# Editing a minibinder against a cucurbit phosphotransfer protein

The target is a histidine-containing phosphotransfer protein from Cucurbitaceae.

Target sequence: MALSILKGLLQDYVQSLIEERIVNERFSQILTKFEEPDCVQLINIYLRDVESILSELSITVDSLDLDFSKLSLLADKIEKKSTRIGAQHMKLAATRLIEACDKEDQKIVSQDFNWMKHEFTITQNKFQPVIQMEQRILRVMSKPKYT

Starting binder sequence: QKEEDKKIAEELSEEEQEELEELIKKFKKFKKYFKKNGAKGSPDFAAILLIFFEAAYKIIISQ

The predicted pose of the binder on its target:
């Protein structure tokens, strides 16, 4: 059936993201469990929320008097959100930043924050095709049959 | 199931079904090529997959 072809291509793409370790199998389970509009919403909410936390981290990292506790709290929020959706590279980047904050090493904190920003750009770019494919599938499912 | 399901099954022409089957055959060959050659020296898997996805989508949505 035509719909199963589109869903199969989406699964092939998601499998490629798992092989790159951008996501883990939790991400695939979410896409299987939830309907297309809910999957799009979950991904968009994740990307928006992490982007907002990264903006707050950027302000905090640029402070002359680094607040390692605040940095660790913000990174912990990203780690938990990333674990929940299965964003593996983002989870690892956040964990690394938390560890740097615990050591109170300003140079490593700065390096790990820059790495996390890099990983977020990659993750965001890799998630956009998932959103597009889910929206296409939804449109096929919603296509009117009579006039 | 309703007349809508029968209508969906009837909306794809024999020509459109054949076009979809040809697309899937080509994509299967591409997947084999990608696995055989890995990422080195091959096109970006994601970019090509999206081309196949959009082509299939256009056939399905256009009637």
């Amino acid at each position: 059936m035509a719909l199963s072809i589109l869903k199969g291509l989406l699964q092939d793409y998601v499998q490629s993201l798992i092989e790159e370790r951008i996501v883990n199998e939790r991400f695939s389970q979410i896409l299987t469990k939830f309907e297309e509009p809910d999957c799009v919403q979950l991904i968009n909410i994740y990307l928006r929320d992490v982007e907002s936390i990264l903006s707050e981290l950027s302000i905090t990292v640029d402070s002359l008097d680094l607040d390692f506790s605040k940095l660790s709290l913000l990174a912990d929020k990203i780690e938990k959100k990333s674990t929940r959706i299965g964003a593996q590279h983002m989870k690892l980047a956040a964990t690394r930043l938390i560890e740097a904050c615990d050591k109170e090493d300003q140079k490593i904190v700065s390096q790990d924050f820059n790495w996390m920003k890099h990983e977020f750009t990659i993750t965001q770019n890799k998630f956009q095709p998932v959103i597009q494919m889910e929206q296409r599938i939804l449109r096929v499912m919603s296509k009117p049959k009579y006039t | 199931q309703k007349e809508e399901d029968k209508k969906i099954a009837e909306e794809l022409s024999e020509e459109e079904q054949e076009e979809l089957e040809e697309l899937i055959k080509k994509f299967k060959k591409f997947k084999k090529y990608f696995k055989k050659n890995g990422a080195k020296g091959s096109p970006d898997f994601a970019a090509i997959l999206l081309i196949f996805f959009e082509a299939a989508y256009k056939i399905i949505i256009s009637q």

All structures and outcomes here are computed predictions, and none has been checked by experiment.

## Trial 1

Changing the binder's glutamate 4 to methionine and phenylalanine 53 to tyrosine leaves predicted affinity about the same. In helix 1, Glu4 only grazes target Lys145, and methionine finds no steady partner. In helix 3, Tyr53 keeps the ring's packing against target Leu6, Leu9, Met133 and Arg136 and adds a hydrogen bond to the Met133 backbone. Binder Glu54, meanwhile, loses its hydrogen bond to target Gln132. The starting design remains the current lead.

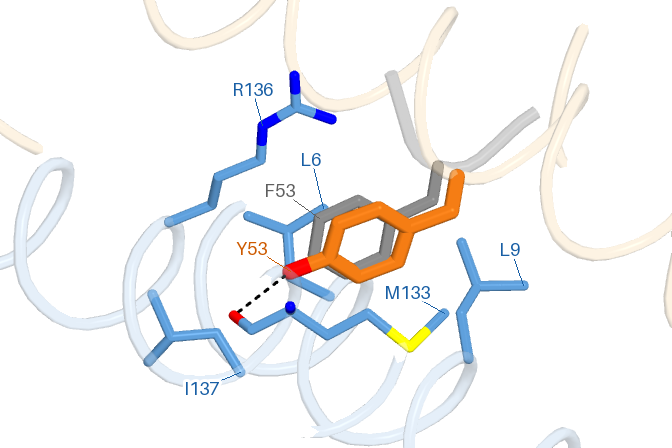
Phenylalanine 53 to tyrosine beside target Leu6, Leu9, Met133 and Arg136, with the old side chain gray, the new one orange and target residues blue. Dashes in these pictures mark polar contacts in a single prediction; the description keeps to bonds found in a majority of the models.

## Trial 2

With phenylalanine 45 to tyrosine and leucine 49 to histidine, both in helix 3, the binder is predicted to bind far worse. Tyr45 still rests on target Ser16 and adds a hydrogen bond to Asp12. His49 packs against target Leu9, Asp12 and Tyr13, as leucine did, and hydrogen bonds to the Leu9 backbone. The new bonds may not repay the cost of burying a polar ring where leucine sat, though this pairing cannot assign blame. Neither edit is kept.

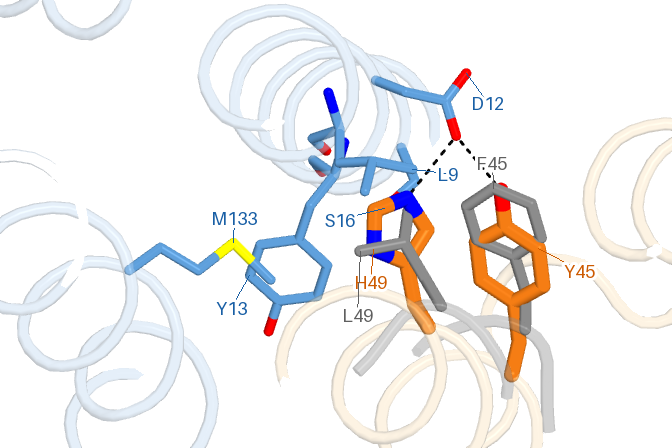
Leucine 49 to histidine and phenylalanine 45 to tyrosine, with target Leu9, Asp12, Tyr13 and Ser16.

## Trial 3

Glutamate 4 to tyrosine and lysine 7 to tyrosine, both in helix 1, produce no clear change in computed binding. The original side chains merely brush target Lys145, and neither ring settles against the target. A large side chain offers little without a surface to rest on, and both edits are dropped.

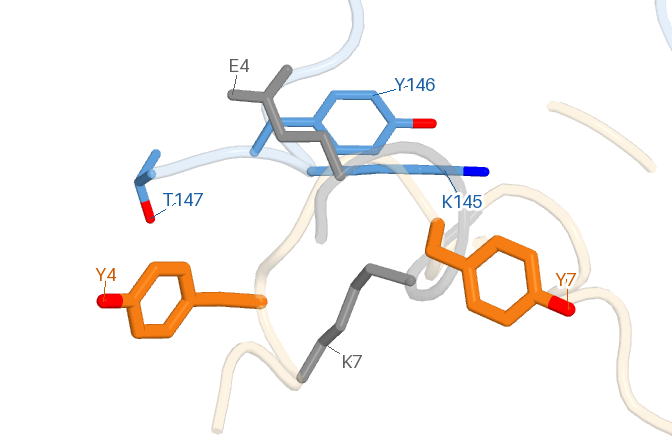
Lysine 7 to tyrosine and glutamate 4 to tyrosine, near target Lys145, Tyr146 and Thr147.

## Trial 4

Predicted affinity holds steady with glutamate 4 to aspartate and isoleucine 24 to leucine. Position 4 trades a glancing contact with target Lys145 for one with Leu3. In helix 2, Leu24 packs against target Ile5 just as isoleucine did, suggesting that either hydrophobic shape serves. The current lead is unchanged.

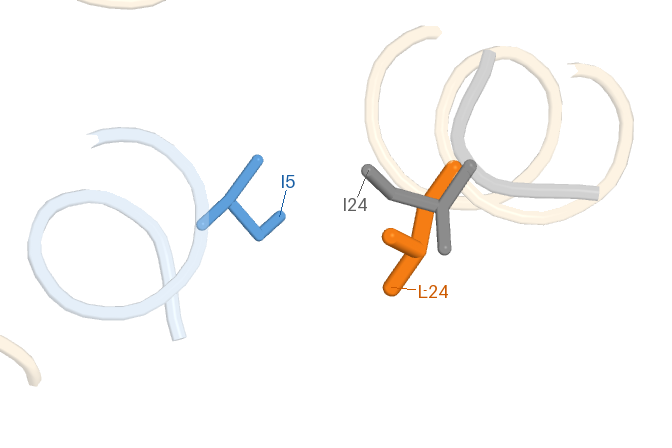
Isoleucine 24 to leucine, next to target Ile5.

## Trial 5

Leucine 49 to isoleucine is expected to give a stronger binder. This helix 3 residue stays against target Asp12 and Tyr13 but lets go of Leu9. Around it, binder Phe27 gains packing on target Asp12, Leu50 on Tyr13, and Phe53 on Ile137, while Phe45 loses its packing on Ser16 and Glu54 its hydrogen bond to Gln132.

Isoleucine is as hydrophobic as leucine but branches closer to the backbone, which may let its neighbors settle more snugly. This design becomes the current lead.

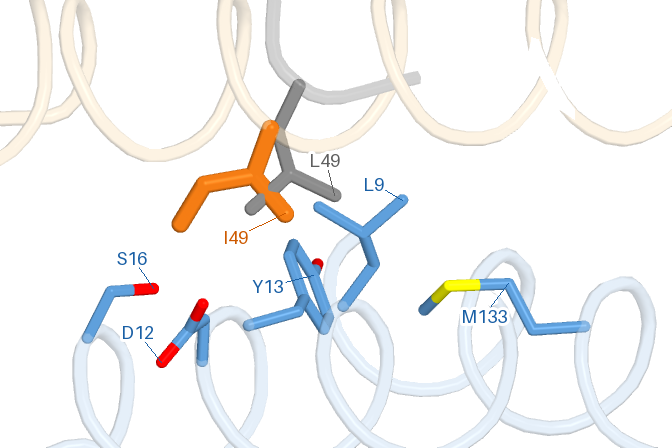
Leucine 49 to isoleucine, among target Leu9, Asp12, Tyr13, Ser16 and Met133.

## Trial 6

Computed binding goes up with glutamate 4 to leucine and phenylalanine 27 to tyrosine. Where Glu4 only skimmed target Met141, Leu4 packs against Leu3, Met141 and Tyr146, a patch suited to a nonpolar side chain. In helix 2, Tyr27 keeps the ring on target Leu9 and replaces packing on Asp12 with a hydrogen bond, which a hydroxyl can readily donate to a carboxylate. Binder Asp5 also gains hydrogen bonds to target Ser4 and the Ala2 backbone, and Ile49 now reaches Leu9.

Either edit could account for the gain, and both are carried forward.

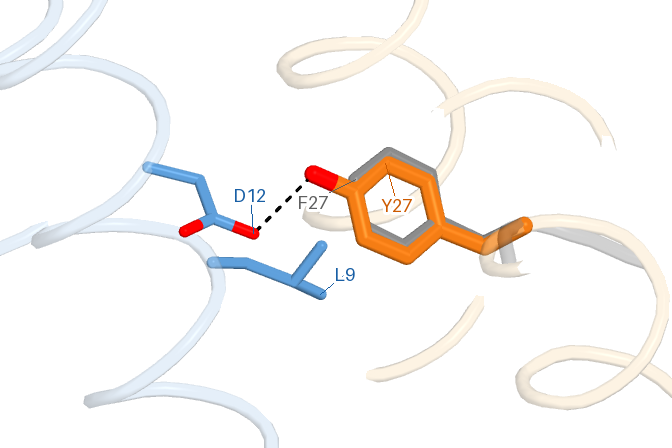
Phenylalanine 27 to tyrosine, beside target Leu9 and Asp12.

## Trial 7

After glutamine 1 to asparagine and isoleucine 49 to valine, the design is predicted to bind about as well as the current lead. At the binder's tip, Gln1 lightly touches target Leu3, Lys7 and Met141, while asparagine makes no lasting contact. Val49 preserves the packing on target Leu9, Asp12 and Tyr13. Valine branches near the backbone as isoleucine does, so that compact shape may be what suits the site. Neither edit is adopted.

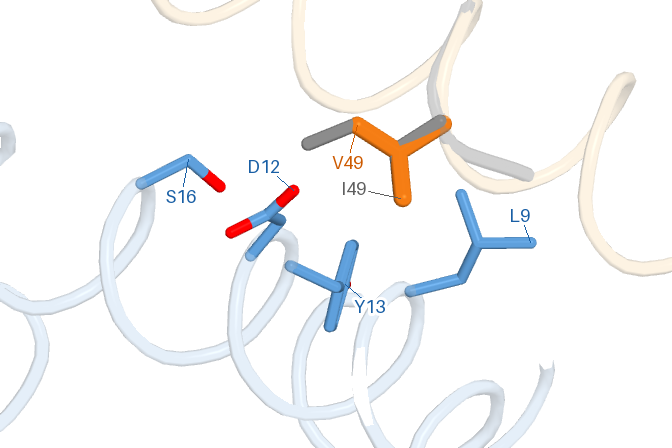
Isoleucine 49 to valine, facing target Leu9, Asp12, Tyr13 and Ser16.

## Trial 8

Predicted affinity increases with lysine 40 to leucine and isoleucine 61 to aspartate. Position 40, in a loop, barely reaches target Ser16 and Glu19 in either form. Near the end of helix 3, Ile61 packs on target Arg139, Val140 and Lys143. Asp61 retains the packing on Arg139 and the backbone hydrogen bond to Lys143, and forms salt bridges with both. Binder Gln63 gains a backbone hydrogen bond to target Lys145.

An acid meeting this positively charged patch is a plausible explanation, although neither edit is tested alone. Both enter the current lead.

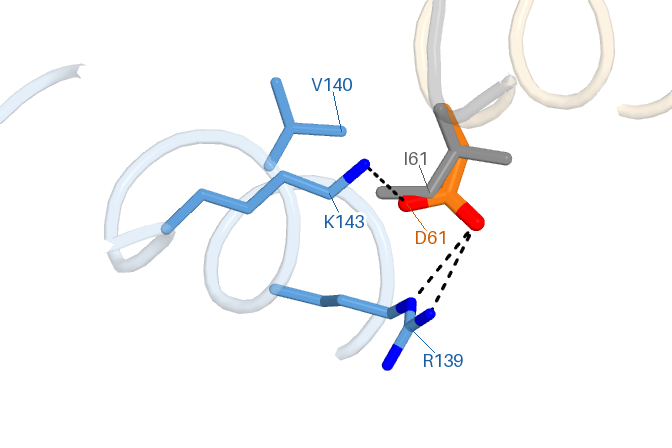
Isoleucine 61 to aspartate, alongside target Arg139, Val140 and Lys143.

## Trial 9

Leucine 20 to isoleucine and phenylalanine 45 to tyrosine leave computed binding essentially level. In helix 2, Leu20 packs on target Ile5, whereas isoleucine only brushes Ile5 and Met1. Tyr45 turns a faint contact with target Ser16 into packing. Its apparent tolerance here points to His49 as the likelier problem in trial 2, though the surrounding binder has since changed. Both edits are set aside.

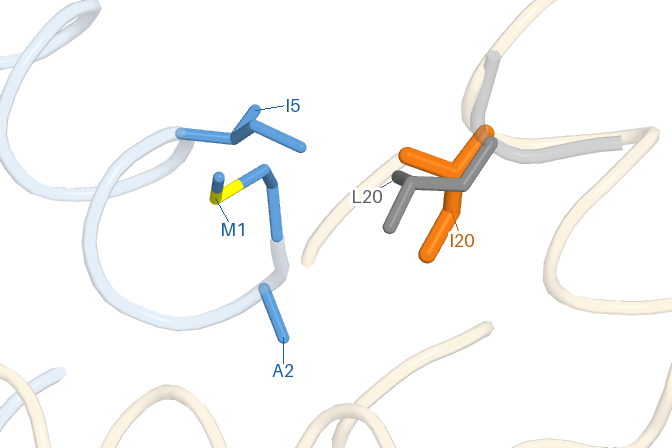
Leucine 20 to isoleucine, near target Met1, Ala2 and Ile5.

## Trial 10

With lysine 7 to glutamine and alanine 46 to glutamine, the design is expected to be neither a stronger nor a weaker binder. In the current lead Lys7 packs on target Tyr146, but Gln7 only grazes Lys145. In helix 3, Gln46 keeps alanine's contact with target Tyr13, packs on Ser16, and hydrogen bonds to Ser16, Glu20 and Lys126. Binder Gln63 loses its bond to target Lys145.

Gains and losses may cancel, or the new hydrogen bonds may simply replace bonds to water. The edits are not kept.

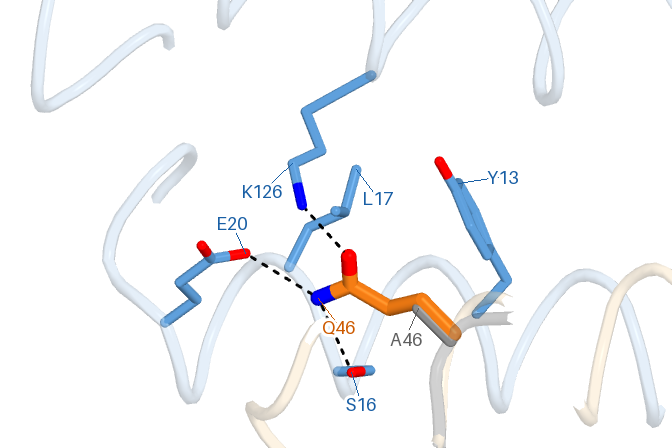
Alanine 46 to glutamine, with target Tyr13, Ser16, Leu17, Glu20 and Lys126.

## Trial 11

On its own, leucine 20 to isoleucine makes no appreciable difference to predicted affinity. Packing on target Ile5 again gives way to light contact with Met1 and Ile5, while binder Phe52 gains packing on target Leu9. Position 20 seems to accept some change of shape when the side chain stays hydrophobic. The current lead keeps leucine.

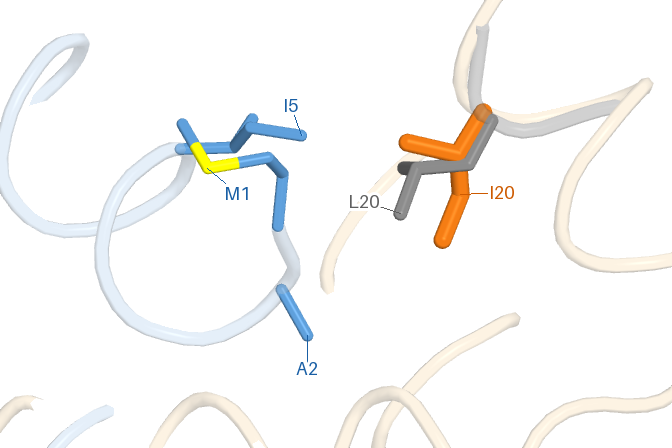
Leucine 20 to isoleucine, with target Met1, Ala2 and Ile5.

## Trial 12

Isoleucine 49 to tyrosine, together with glutamine 63 to aspartate, sends computed binding sharply down. Tyr49 stays on target Asp12 and Tyr13 but leaves Leu9 and reaches Ser16. At the binder's tail, Asp63 exchanges a backbone hydrogen bond to target Lys145 for salt bridges with Lys143 and Lys145. Despite some new contacts elsewhere, binder Lys31 loses packing on target Asp12, and Leu50 loses it on Tyr13 and Pro129.

A bulky ring at position 49 may disturb its neighbors' fit, in keeping with the histidine result, but Asp63 could also contribute. Both edits are discarded.

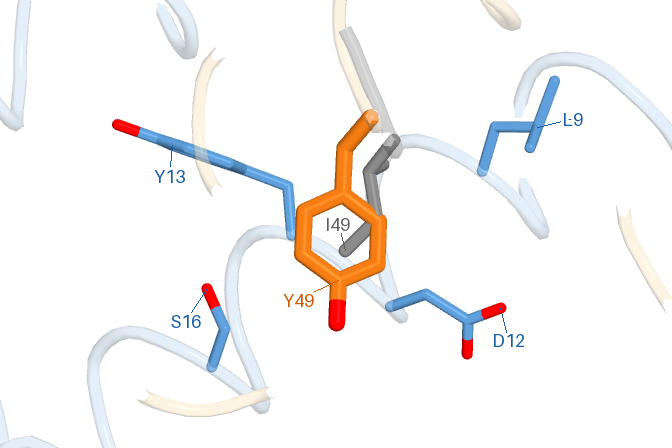
Isoleucine 49 to tyrosine, against target Leu9, Asp12, Tyr13 and Ser16.

## Trial 13

The design with isoleucine 8 to tyrosine and phenylalanine 52 to glutamine is expected to be a weaker binder. In helix 1, Ile8 nestles among target Ala2, Leu3, Val140 and Tyr146, of which tyrosine keeps only Leu3. Binder Leu4 also loses target Met141 and Tyr146, and Asp5 its hydrogen bond to the Ala2 backbone. In helix 3, Gln52 packs on target Leu9, which phenylalanine scarcely touched.

The losses cluster on helix 1, suggesting that tyrosine is too large for its niche, although a cost from Gln52 cannot be excluded. The current lead stands.

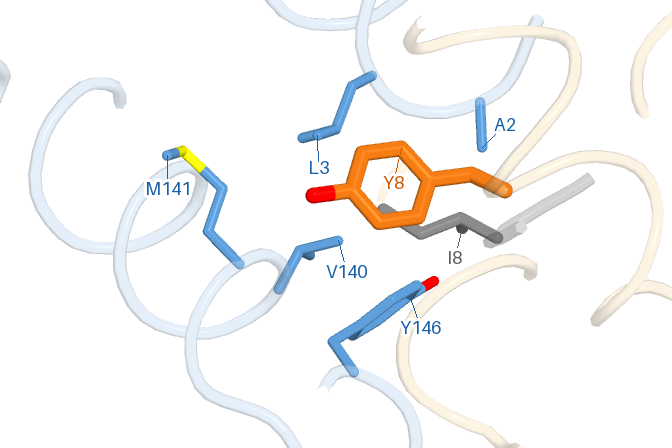
Isoleucine 8 to tyrosine, among target Ala2, Leu3, Val140, Met141 and Tyr146.

## Trial 14

Predicted affinity is about the same with glutamate 21 to lysine and isoleucine 60 to valine. Position 21, in helix 2, has no steady target contact with either charge. In helix 3, Val60 covers target Ala2, Leu6 and Val140 as isoleucine did, so a slightly smaller hydrophobic residue appears sufficient. Neither edit is retained.

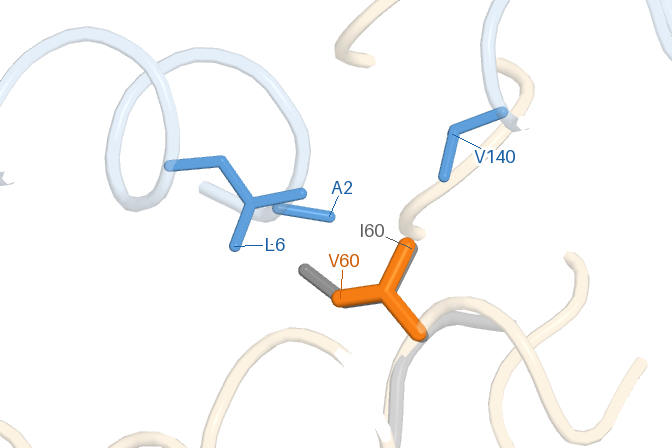
Isoleucine 60 to valine, beside target Ala2, Leu6 and Val140.

## Trial 15

Alanine 9 to aspartate leaves computed binding roughly where it was. This helix 1 alanine hardly touches target Met1 and Ala2, while aspartate hydrogen bonds to the backbone of both and packs on Met1. Among other shifts, binder Asp5 gains a bond to the target's Met1 backbone but loses Ser4, and Ile8 loses Ala2. Contacts around the start of the target chain seem to be redistributed without net benefit, and alanine stays.

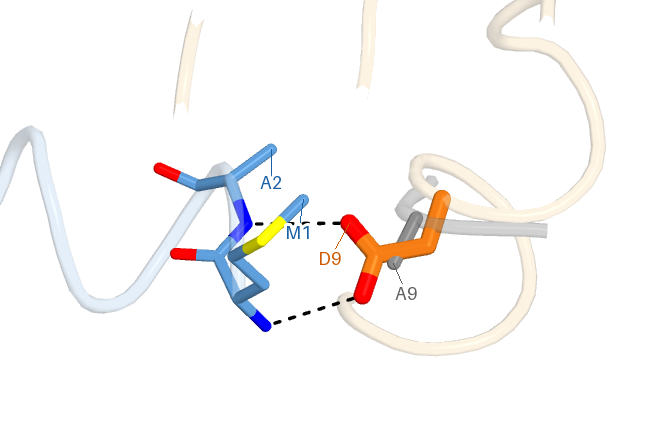
Alanine 9 to aspartate, next to target Met1 and Ala2.

## Trial 16

With leucine 20 to glutamine, predicted affinity decreases. Gln20 still packs on target Ile5 and also reaches Ala2, while distant binder Asp61 loses its packing on target Arg139. The contacts alone do not explain the decline. Since isoleucine is tolerated here, a likely reason is that a polar amide makes a poor partner for these nonpolar target residues. The edit is not kept.

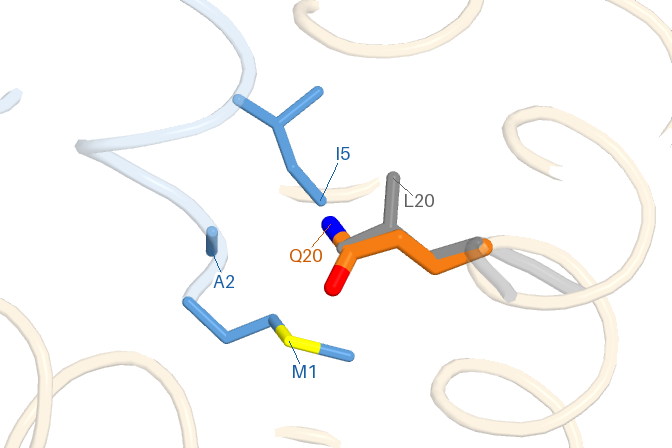
Leucine 20 to glutamine, near target Met1, Ala2 and Ile5.

## The final design

The best design overall is the one from trial 8. It carries glutamate 4 to leucine, phenylalanine 27 to tyrosine, lysine 40 to leucine, leucine 49 to isoleucine and isoleucine 61 to aspartate. It is predicted to bind far better than the starting design, and its interface is modelled with confidence.

Final binder sequence: QKELDKKIAEELSEEEQEELEELIKKYKKFKKYFKKNGALGSPDFAAIILIFFEAAYKIIDSQ

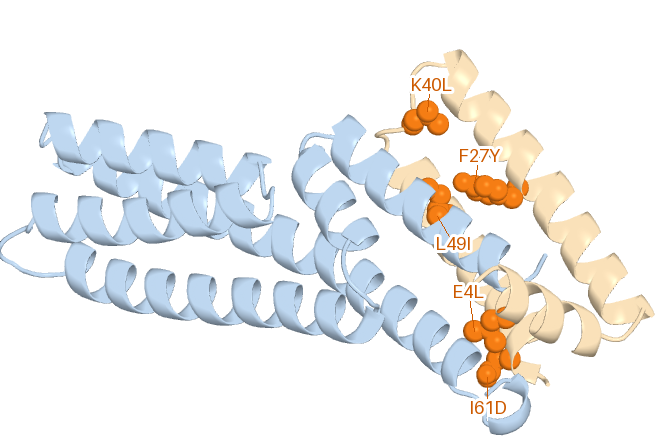
The whole final complex, with the target pale blue, the binder pale orange and side chains that differ from the start shown as orange spheres.

## What this target wants from a binder

The predictions favor a largely hydrophobic face on helix 3. Binder Ile49, Leu50, Phe53, Tyr57 and Ile60 together cover target Leu6, Leu9, Tyr13, Met133, Ile137 and Val140. Position 49 does best with compact isoleucine or valine, position 53 appears to accept phenylalanine or tyrosine, and valine can stand in at position 60.

The other helices extend this nonpolar surface. Binder Leu4 and Ile8 meet the patch around target Leu3 and Tyr146, while leucine or isoleucine at binder positions 20 and 24 suits target Ile5.

At the edges, the favored design matches the target's polar groups. Binder Tyr27 and Lys31 engage target Asp12, Asp5 hydrogen bonds to the start of the target chain, Glu54 pairs with Arg136, and Asp61 with Arg139 and Lys143.

The predictions argue against glutamine at binder position 20 and, less certainly because those edits came in pairs, against rings at position 49 and tyrosine at position 8. Extra hydrogen bonds or salt bridges do not reliably raise computed binding, and they seem most useful when the hydrophobic fit stays intact.